# Mutating a nanobody against an anti-sigma factor antagonist

The target was an anti-sigma factor antagonist from Actinomycetes.

Target sequence: MTVAVELAVVPEGALERVAVLALAGELDYTNAEQLRQDIVEALPADGRDLIVDLTHLSFCDSTGIRVFLGLRTLVGERGGVVALAGMQPRLIRIFRTTGLMHFFRVVPTVPDAVDFLRSR

Starting nanobody, numbered sequentially rather than by an antibody scheme: EVQLLESGGGLVQPGGSLRLSCAASGFTFSSYFMSWVRQAPGKGPEWVSAITDDGIDSDYADSVKGRFTISRDNSKNTLYLQMNSLRAEDTAVYYCAKINLSREDESEYRGQGTLVTVSS

In silico complex, binder last:
Amino acid sequence: MTVAVELAVVPEGALERVAVLALAGELDYTNAEQLRQDIVEALPADGRDLIVDLTHLSFCDSTGIRVFLGLRTLVGERGGVVALAGMQPRLIRIFRTTGLMHFFRVVPTVPDAVDFLRSR
Amino acid sequence: EVQLLESGGGLVQPGGSLRLSCAASGFTFSSYFMSWVRQAPGKGPEWVSAITDDGIDSDYADSVKGRFTISRDNSKNTLYLQMNSLRAEDTAVYYCAKINLSREDESEYRGQGTLVTVSS
């Protein structure tokens, strides 16, 4: 509620089938629907894979997780895969101990996500 | 105070079925992702399954995929695990766990567990 979410969509030219979305700030119920709409409008509809860069995302609640699940479904329907990269330590700990990591492909960094997507 | 009470465990033959329940109180159940974790004698905890707060998305450990089904009834504050085609290696104490994603509460909460024994 207190911090805006910053979105950047960066198509990878050398990786023609990948888009990178960088999120910053805090994602919760006050901004999740707007973020979802912004991403859907910006995301190419050509079946490419999606990396969600969470390096600068300091907070995410369950409404934010639903945005990521919606993206996984949308990208999956188009033949792509979503990877979450760069989660901060608190979120990694919660994901690991609770099993949320199993809803998503989670990798430490954006380059790791690129490597994963190339090897699929 | 958060309370999670697992039930439905027991002795069952290989190939049999059991349904576990977890009664939740002390928090708004419908606002939290939930999971099942199991611990076999002499082993560390193993994540089994997780489900989103609205019950729409779920996932499973590879060892149980296709045999176990997680579900929830938010009107009854209850989490379920339907276990089919049980094997000896499914023998464990099963715990339900609340997944915390709020700023104020980062602790994982588990119940006391319910014992499942799969034996001829």

Every structure and every effect on binding described here was predicted by computation, and none was measured.

## 1. D57M

In the starting binder, Asp57 of CDR2 formed a salt bridge with target Arg72 and lay against target Phe103. The mutation D57M left predicted affinity about the same. Methionine gave up the salt bridge, kept Phe103 and reached target Leu69, so nonpolar contact may have compensated for the lost charge pair. The starting sequence remained the best design so far.

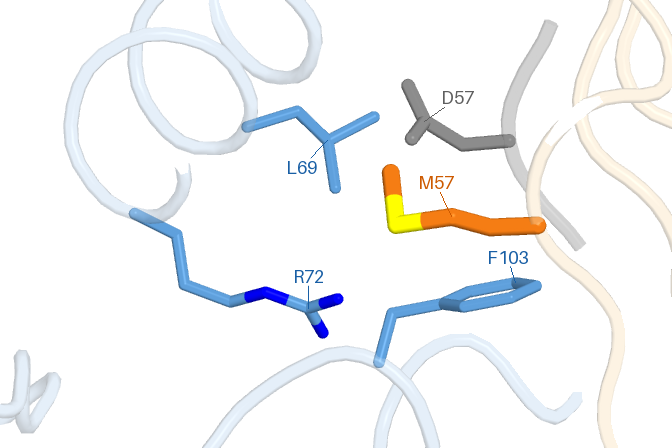
D57M, with the old side chain in gray, the new one in orange, and target Leu69, Arg72 and Phe103 in blue. Each close-up shows one of several predicted models, with close polar atoms joined by dashes; the text follows the consensus of the predictions, so the two can differ.

## 2. D53Y

Binder Asp53, also in CDR2, paired with target Arg66. Applying D53Y yielded a candidate predicted to bind about as well as the starting design. Tyrosine rested against target Arg66 and Leu69, while binder Asp59 gained a hydrogen bond to target His102 and nearby packing shifted. The salt bridge appeared replaceable, but the mutation was not kept.

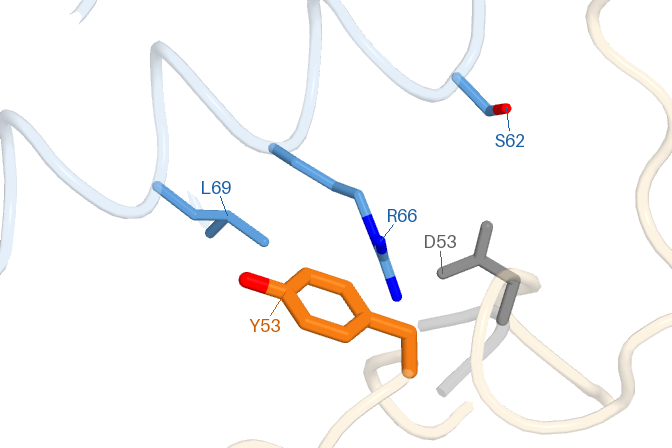
D53Y beside target Ser62, Arg66 and Leu69.

## 3. R103I

In CDR3, binder Arg103 made a salt bridge with target Glu26 and leaned on target Phe59. R103I made the binder stick less tightly in the prediction. The candidate could not be placed reliably on the target, so its contacts were unknown, although losing the positive charge near Glu26 was a plausible cause.

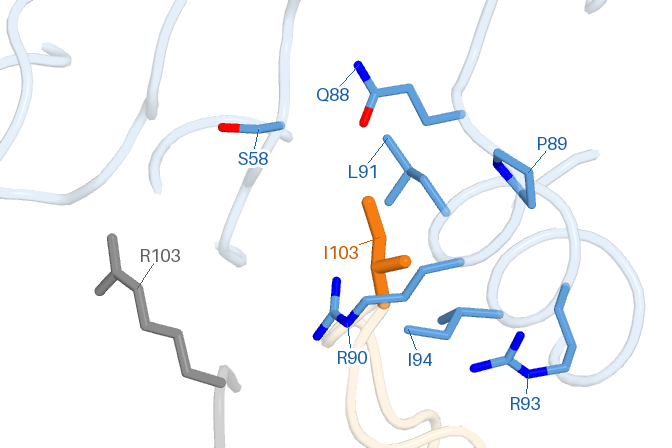
R103I laid onto the earlier design's pose, near target residues including Arg90, Arg93 and Ile94.

## 4. R103L

R103L replaced the same arginine, the partner of target Glu26 and Phe59, with leucine. The predicted effect was weaker binding. No dependable binding geometry emerged. Leucine branches farther from the backbone than isoleucine, so their shared result suggested that the problem was the missing charge or reach, more than the branching.

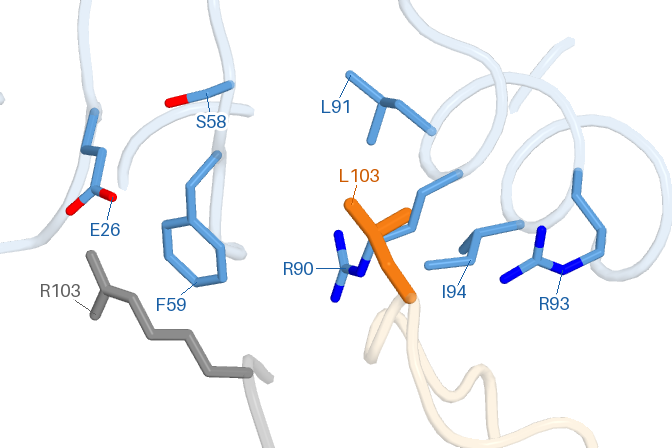
R103L superimposed on the earlier design's pose, with target Glu26, Phe59 and Arg90 among the residues shown.

## 5. R103S

R103S put a small polar residue where binder Arg103 had met target Glu26 and Phe59. The mutation lowered predicted affinity, and the arrangement of the complex was uncertain. A short, neutral hydroxyl side chain was apparently no substitute for a long, charged one.

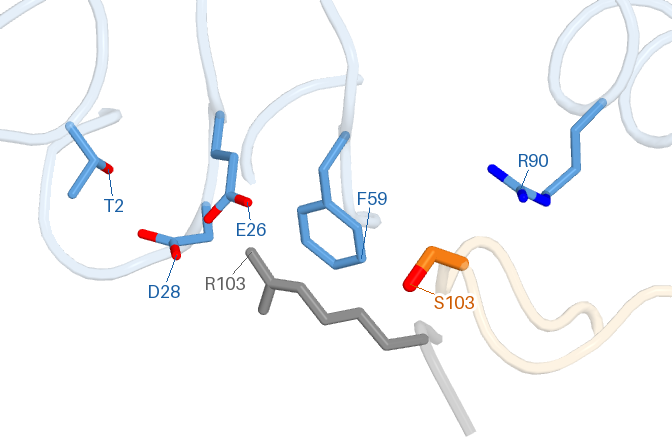
R103S with target Thr2, Glu26, Asp28, Phe59 and Arg90.

## 6. D53K

D53K reversed the charge of the binder aspartate that paired with target Arg66. It yielded a looser predicted binder, whose position on the target remained unresolved. Since neutral tyrosine had been tolerated here, repulsion between lysine and Arg66 was a likelier explanation than loss of the salt bridge alone.

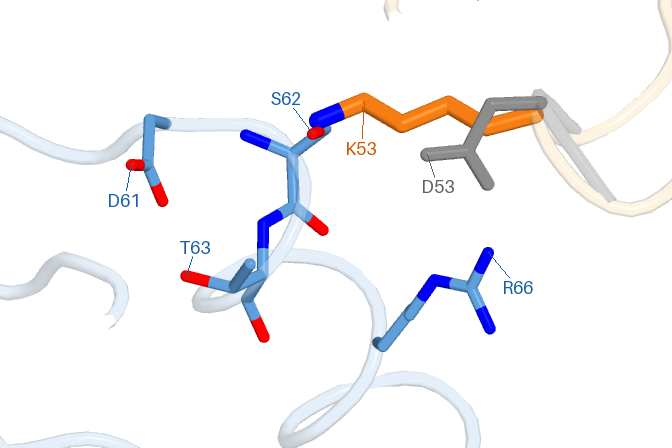
D53K laid onto the earlier design's pose, beside target Asp61, Ser62, Thr63 and Arg66.

## 7. F33N

Binder Phe33 in CDR1 sat against target Ile65 and Leu100. With F33N, the nanobody was predicted to hold the target less tightly. The model offered no trustworthy contacts for this candidate, but a small polar amide would probably cover those hydrophobic side chains less well than an aromatic ring.

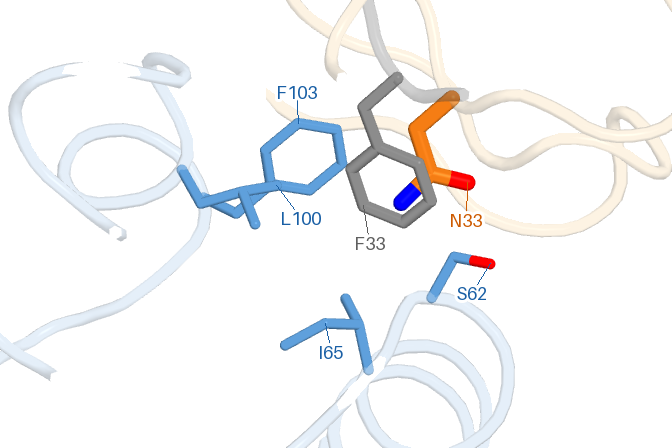
F33N among target Ser62, Ile65, Leu100 and Phe103.

## 8. S35L

Binder Ser35 in CDR1 only grazed target Thr98. Under S35L, expected binding became neither stronger nor weaker. Leucine made fuller contact with Thr98, and binder Leu101 reached target Ile65, but binder Asp57 lost touch with target Phe103. These changes may have cancelled out, and the starting sequence was still the best design so far.

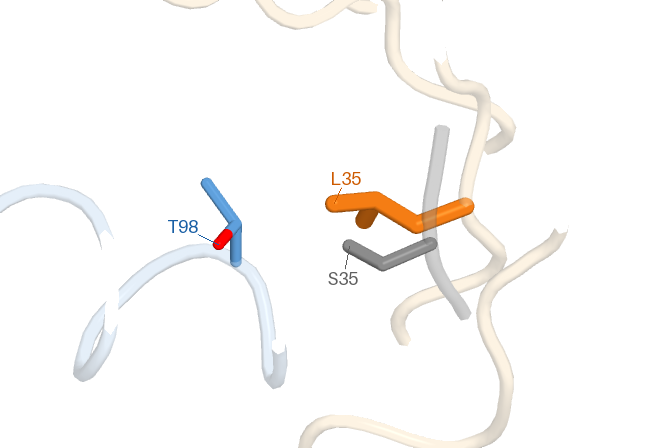
S35L next to target Thr98.

## 9. D59E

Binder Asp59 in CDR2 lay against target His102 and Phe103, and D59E lengthened it by one methylene group. The mutation raised predicted affinity. Glutamate touched the same residues, so its contacts did not explain the gain, though the longer chain may have positioned its charge more favorably. This candidate became the best design so far, and D59E was carried forward.

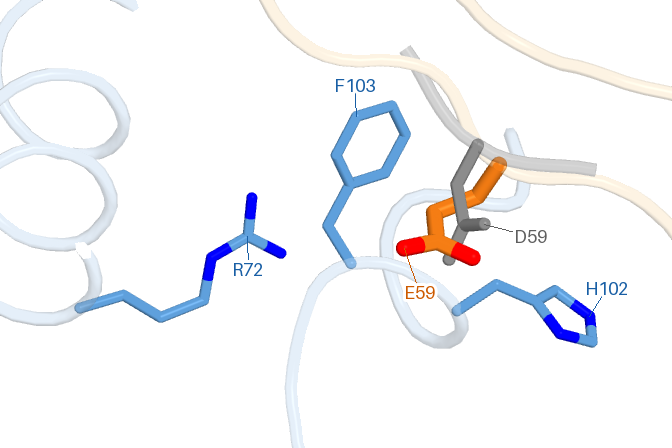
D59E with target Arg72, His102 and Phe103.

## 10. R103L on the Glu59 background

In the design carrying Glu59, binder Arg103 formed salt bridges with target Glu26 and Asp28 and touched target Met1 and Phe59. Applied here, R103L yielded a far looser predicted binder. Its placement was too uncertain to interpret, but leucine could offer no counterpart to the target's acidic pair, which probably contributed to the loss.

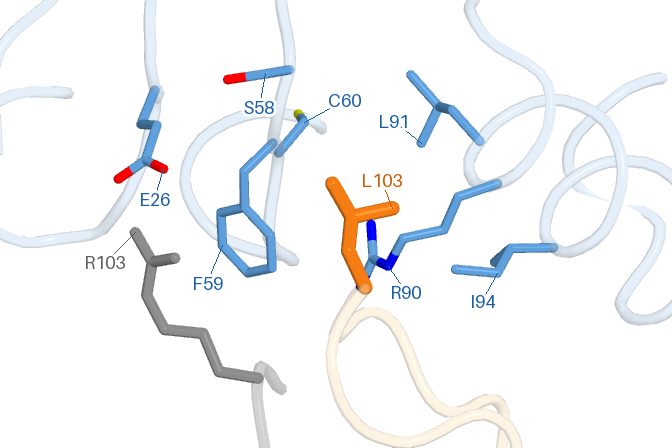
R103L overlaid on the earlier design's pose, near target residues including Glu26, Phe59 and Arg90.

## 11. E59L

E59L exchanged the binder glutamate beside target His102 and Phe103 for a hydrophobic residue. The modelled candidate stuck less tightly than the best design so far. Leucine kept Phe103 but touched target Leu69 in place of His102, and binder Asp57 lost its contacts with target Arg72 and Phe103. An acidic residue at position 59 may have helped seat this part of CDR2 near Arg72.

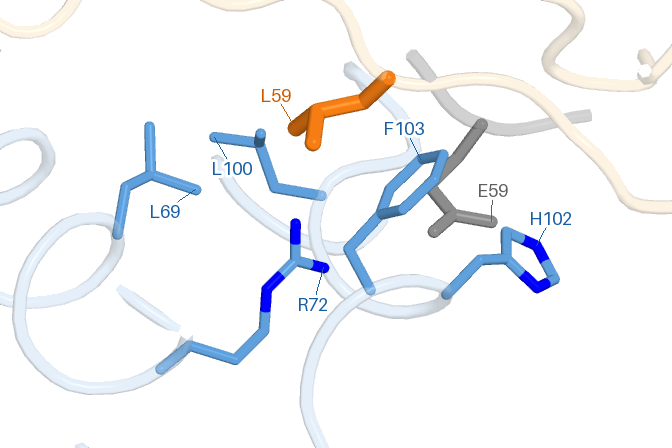
E59L among target Leu69, Arg72, Leu100, His102 and Phe103.

## 12. R103S on the Glu59 background

R103S shortened the binder side chain that reached target Met1, Glu26, Asp28 and Phe59. The computed effect was weaker binding. Serine retained none of those partners and merely brushed target Arg90. Binder Glu106 also lost its salt bridge to Arg90 and its contact with target Ile94, suggesting that Arg103 helped hold the neighboring part of CDR3 in place.

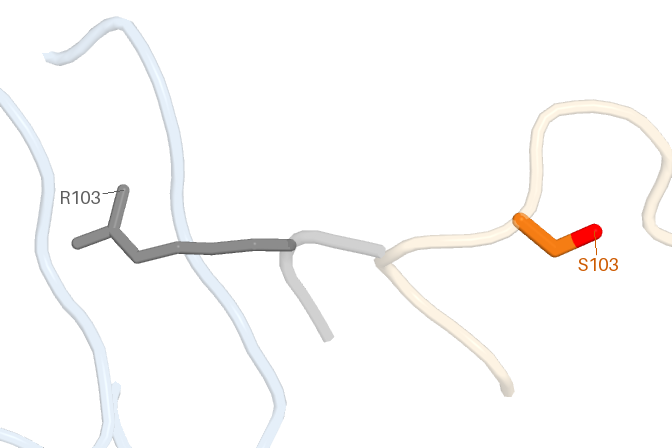
R103S, with the old binder laid onto the new pose and no target residue near enough to be drawn.

## 13. D57Y

Binder Asp57 still paired with target Arg72 and touched target Phe103. D57Y raised predicted affinity by a large margin. Tyrosine lay against target Leu69 and Phe103 and formed a hydrogen bond with target Thr73, while binder Asp53 added packing against target Arg66.

Methionine had reached the same hydrophobic residues without benefit, so the rigid ring or its hydroxyl probably mattered. The comparison was imperfect, because methionine had been tested before Glu59 was present. D57Y joined D59E in the best design so far.

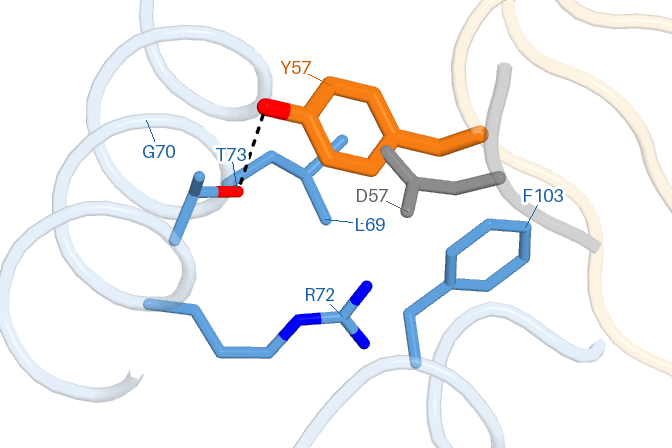
D57Y with target Leu69, Gly70, Arg72, Thr73 and Phe103.

## 14. E108L

Binder Glu108 in CDR3 made only glancing contact with target Thr97. E108L yielded a tighter predicted binder. Leucine just skimmed target Thr97 and Thr98. Meanwhile, binder Tyr57 lost contact with target Phe103, and binder Glu106 lost its packing against target Arg90 and its salt bridge to target Arg93.

These contacts did not account for the gain, although removing a charge from the edge of the interface may have made it easier to shed water on binding. E108L was retained alongside D57Y and D59E.

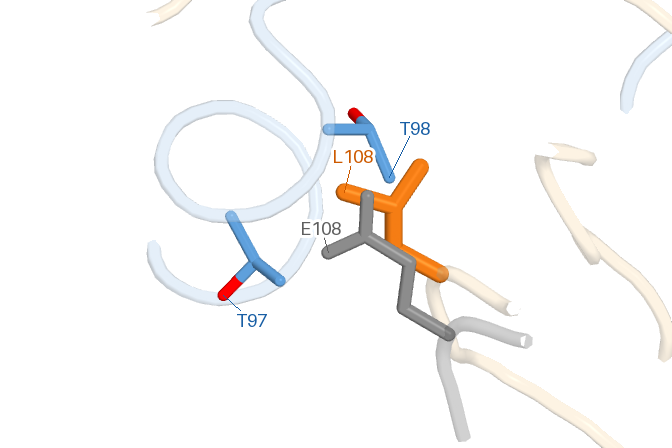
E108L beside target Thr97 and Thr98.

## 15. Y57D

Binder Tyr57 now rested on target Leu69 and hydrogen-bonded to target Thr73. Restoring the original residue with Y57D made the nanobody stick less tightly in the model. Aspartate recovered its salt bridge with target Arg72 and its contact with target Phe103, but gave up Leu69 and Thr73. The reversal supported the inference that tyrosine suited this helical surface better, and Tyr57 stayed.

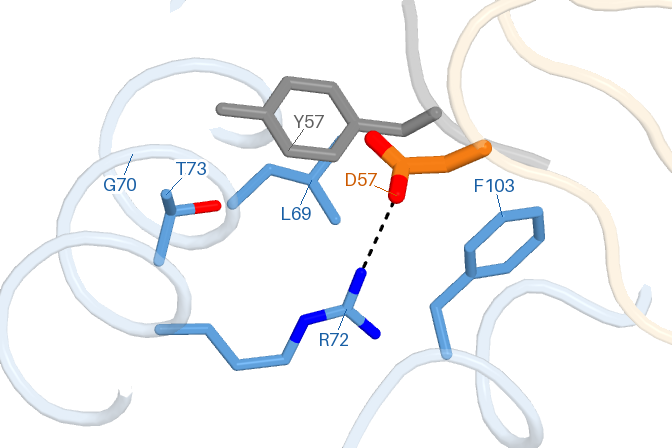
Y57D with target Leu69, Gly70, Arg72, Thr73 and Phe103.

## 16. L101W

Binder Leu101 in CDR3 nestled against target Asp61, Ser62 and Leu100. The expected effect of L101W was much weaker binding. Tryptophan kept those neighbors and added target Ile65 and Ile94, so lost contacts could not explain the result. The bulky indole may have crowded the site or strained the loop, illustrating that touching more residues need not mean fitting better.

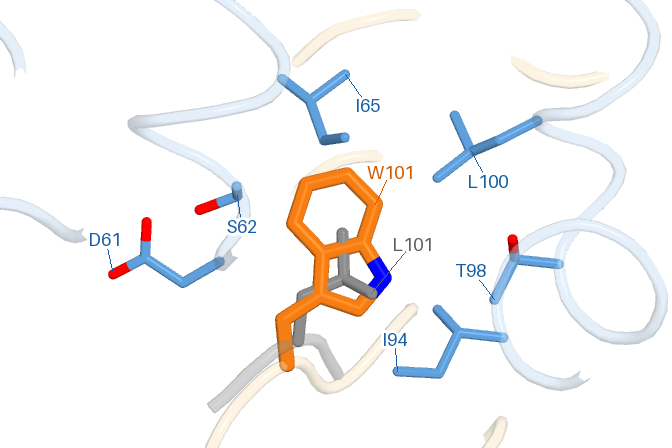
L101W among target Asp61, Ser62, Ile65, Ile94, Thr98 and Leu100.

## 17. R103W

R103W placed a large aromatic residue where binder Arg103 engaged target Met1, Glu26, Asp28 and Phe59. The mutation sharply lowered predicted affinity. Tryptophan left those partners and lay against target Arg90. Aliphatic, small polar and aromatic replacements had all fared worse than arginine, pointing to its combination of positive charge and length as the likely requirement.

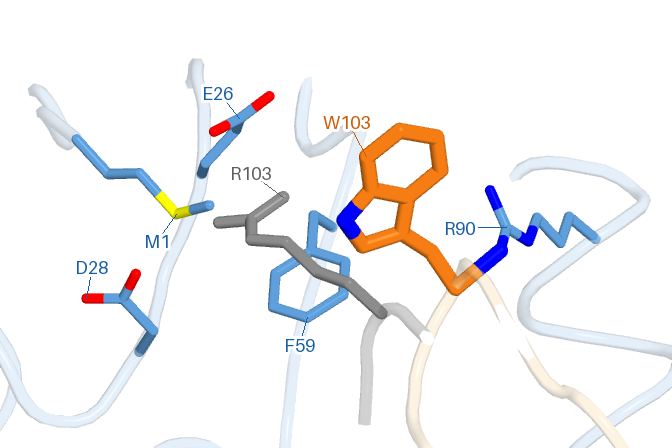
R103W with target Met1, Glu26, Asp28, Phe59 and Arg90.

## 18. D53R

Binder Asp53 had kept its salt bridge with target Arg66. Applied to the best design so far, D53R yielded a looser predicted binder. The new arginine made only marginal contact with target Ser62 and Thr63 and did not engage Arg66. As with lysine, repulsion between like charges was the probable cause.

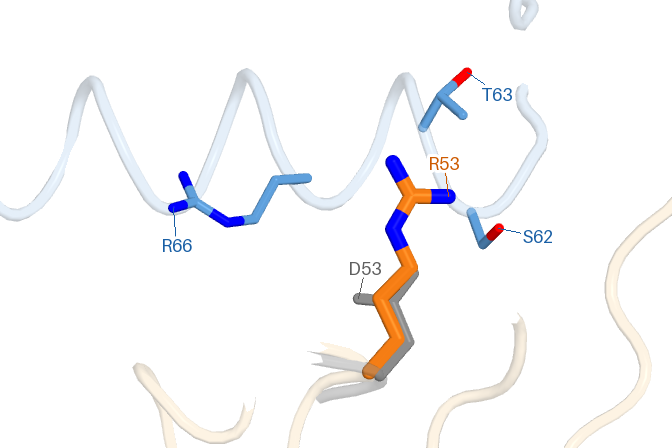
D53R beside target Ser62, Thr63 and Arg66.

## 19. I99Q

Binder Ile99 in CDR3 sat against target Thr98. I99Q was predicted to make the nanobody stick far less tightly. Glutamine still touched Thr98 and also reached target Ile94, but binder Leu101 lost contact with target Leu100. Placing an amide in largely nonpolar surroundings may have been costly and disturbed the adjacent packing, and the mutation was not kept.

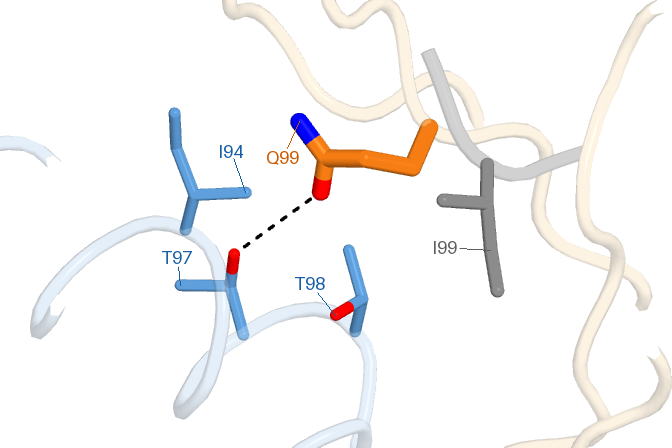
I99Q with target Ile94, Thr97 and Thr98.

## The final design and the target's preferences

The best design overall was candidate 14, which carried D57Y, D59E and E108L and was predicted to bind far better than the starting nanobody.

Final sequence: EVQLLESGGGLVQPGGSLRLSCAASGFTFSSYFMSWVRQAPGKGPEWVSAITDDGIYSEYADSVKGRFTISRDNSKNTLYLQMNSLRAEDTAVYYCAKINLSREDESLYRGQGTLVTVSS

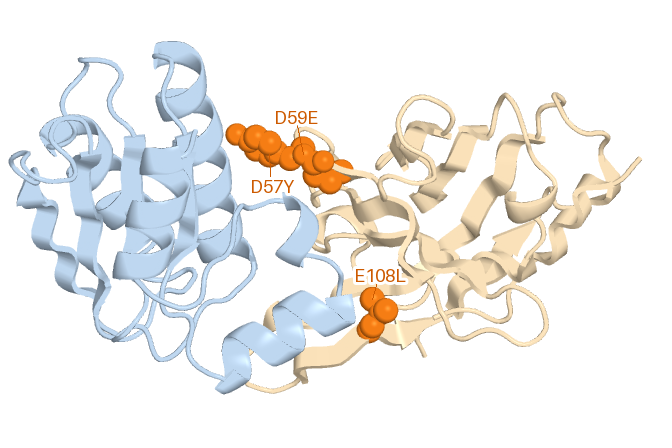
The whole final complex, with the target in pale blue, the binder in pale orange and the side chains that differ from the start as orange spheres.

The predictions favored a hydrophobic center with closely fitted side chains. Binder Phe33 covered target Ser62, Ile65, Arg66 and Leu100, binder Ile99 met target Thr98, and binder Leu101 lay against target Asp61, Ser62 and Leu100. Binder Trp47 and Ala50 extended this surface toward target His102 and Phe103, although neither was varied.

Around that center, the predictions favored complementary charges. The clearest case was binder Arg103, facing target Glu26 and Asp28. At binder position 59, glutamate did better than aspartate or leucine, and in the final model it formed the salt bridge with target Arg72 once made by Asp57. Binder Asp53 paired with target Arg66, though tyrosine was tolerated in its place, and the untested binder Glu106 paired with target Arg90.

At binder positions 57 and 108, uncharged residues were preferred to the original acids. Tyrosine at 57 combined packing against target Leu69 with a hydrogen bond to target Thr73, while leucine at 108 helped for reasons the contacts left unclear.

The predictions argued against a positive charge at binder position 53, polar amides at 33 and 99, the bulk of tryptophan at 101, and every tested replacement of Arg103.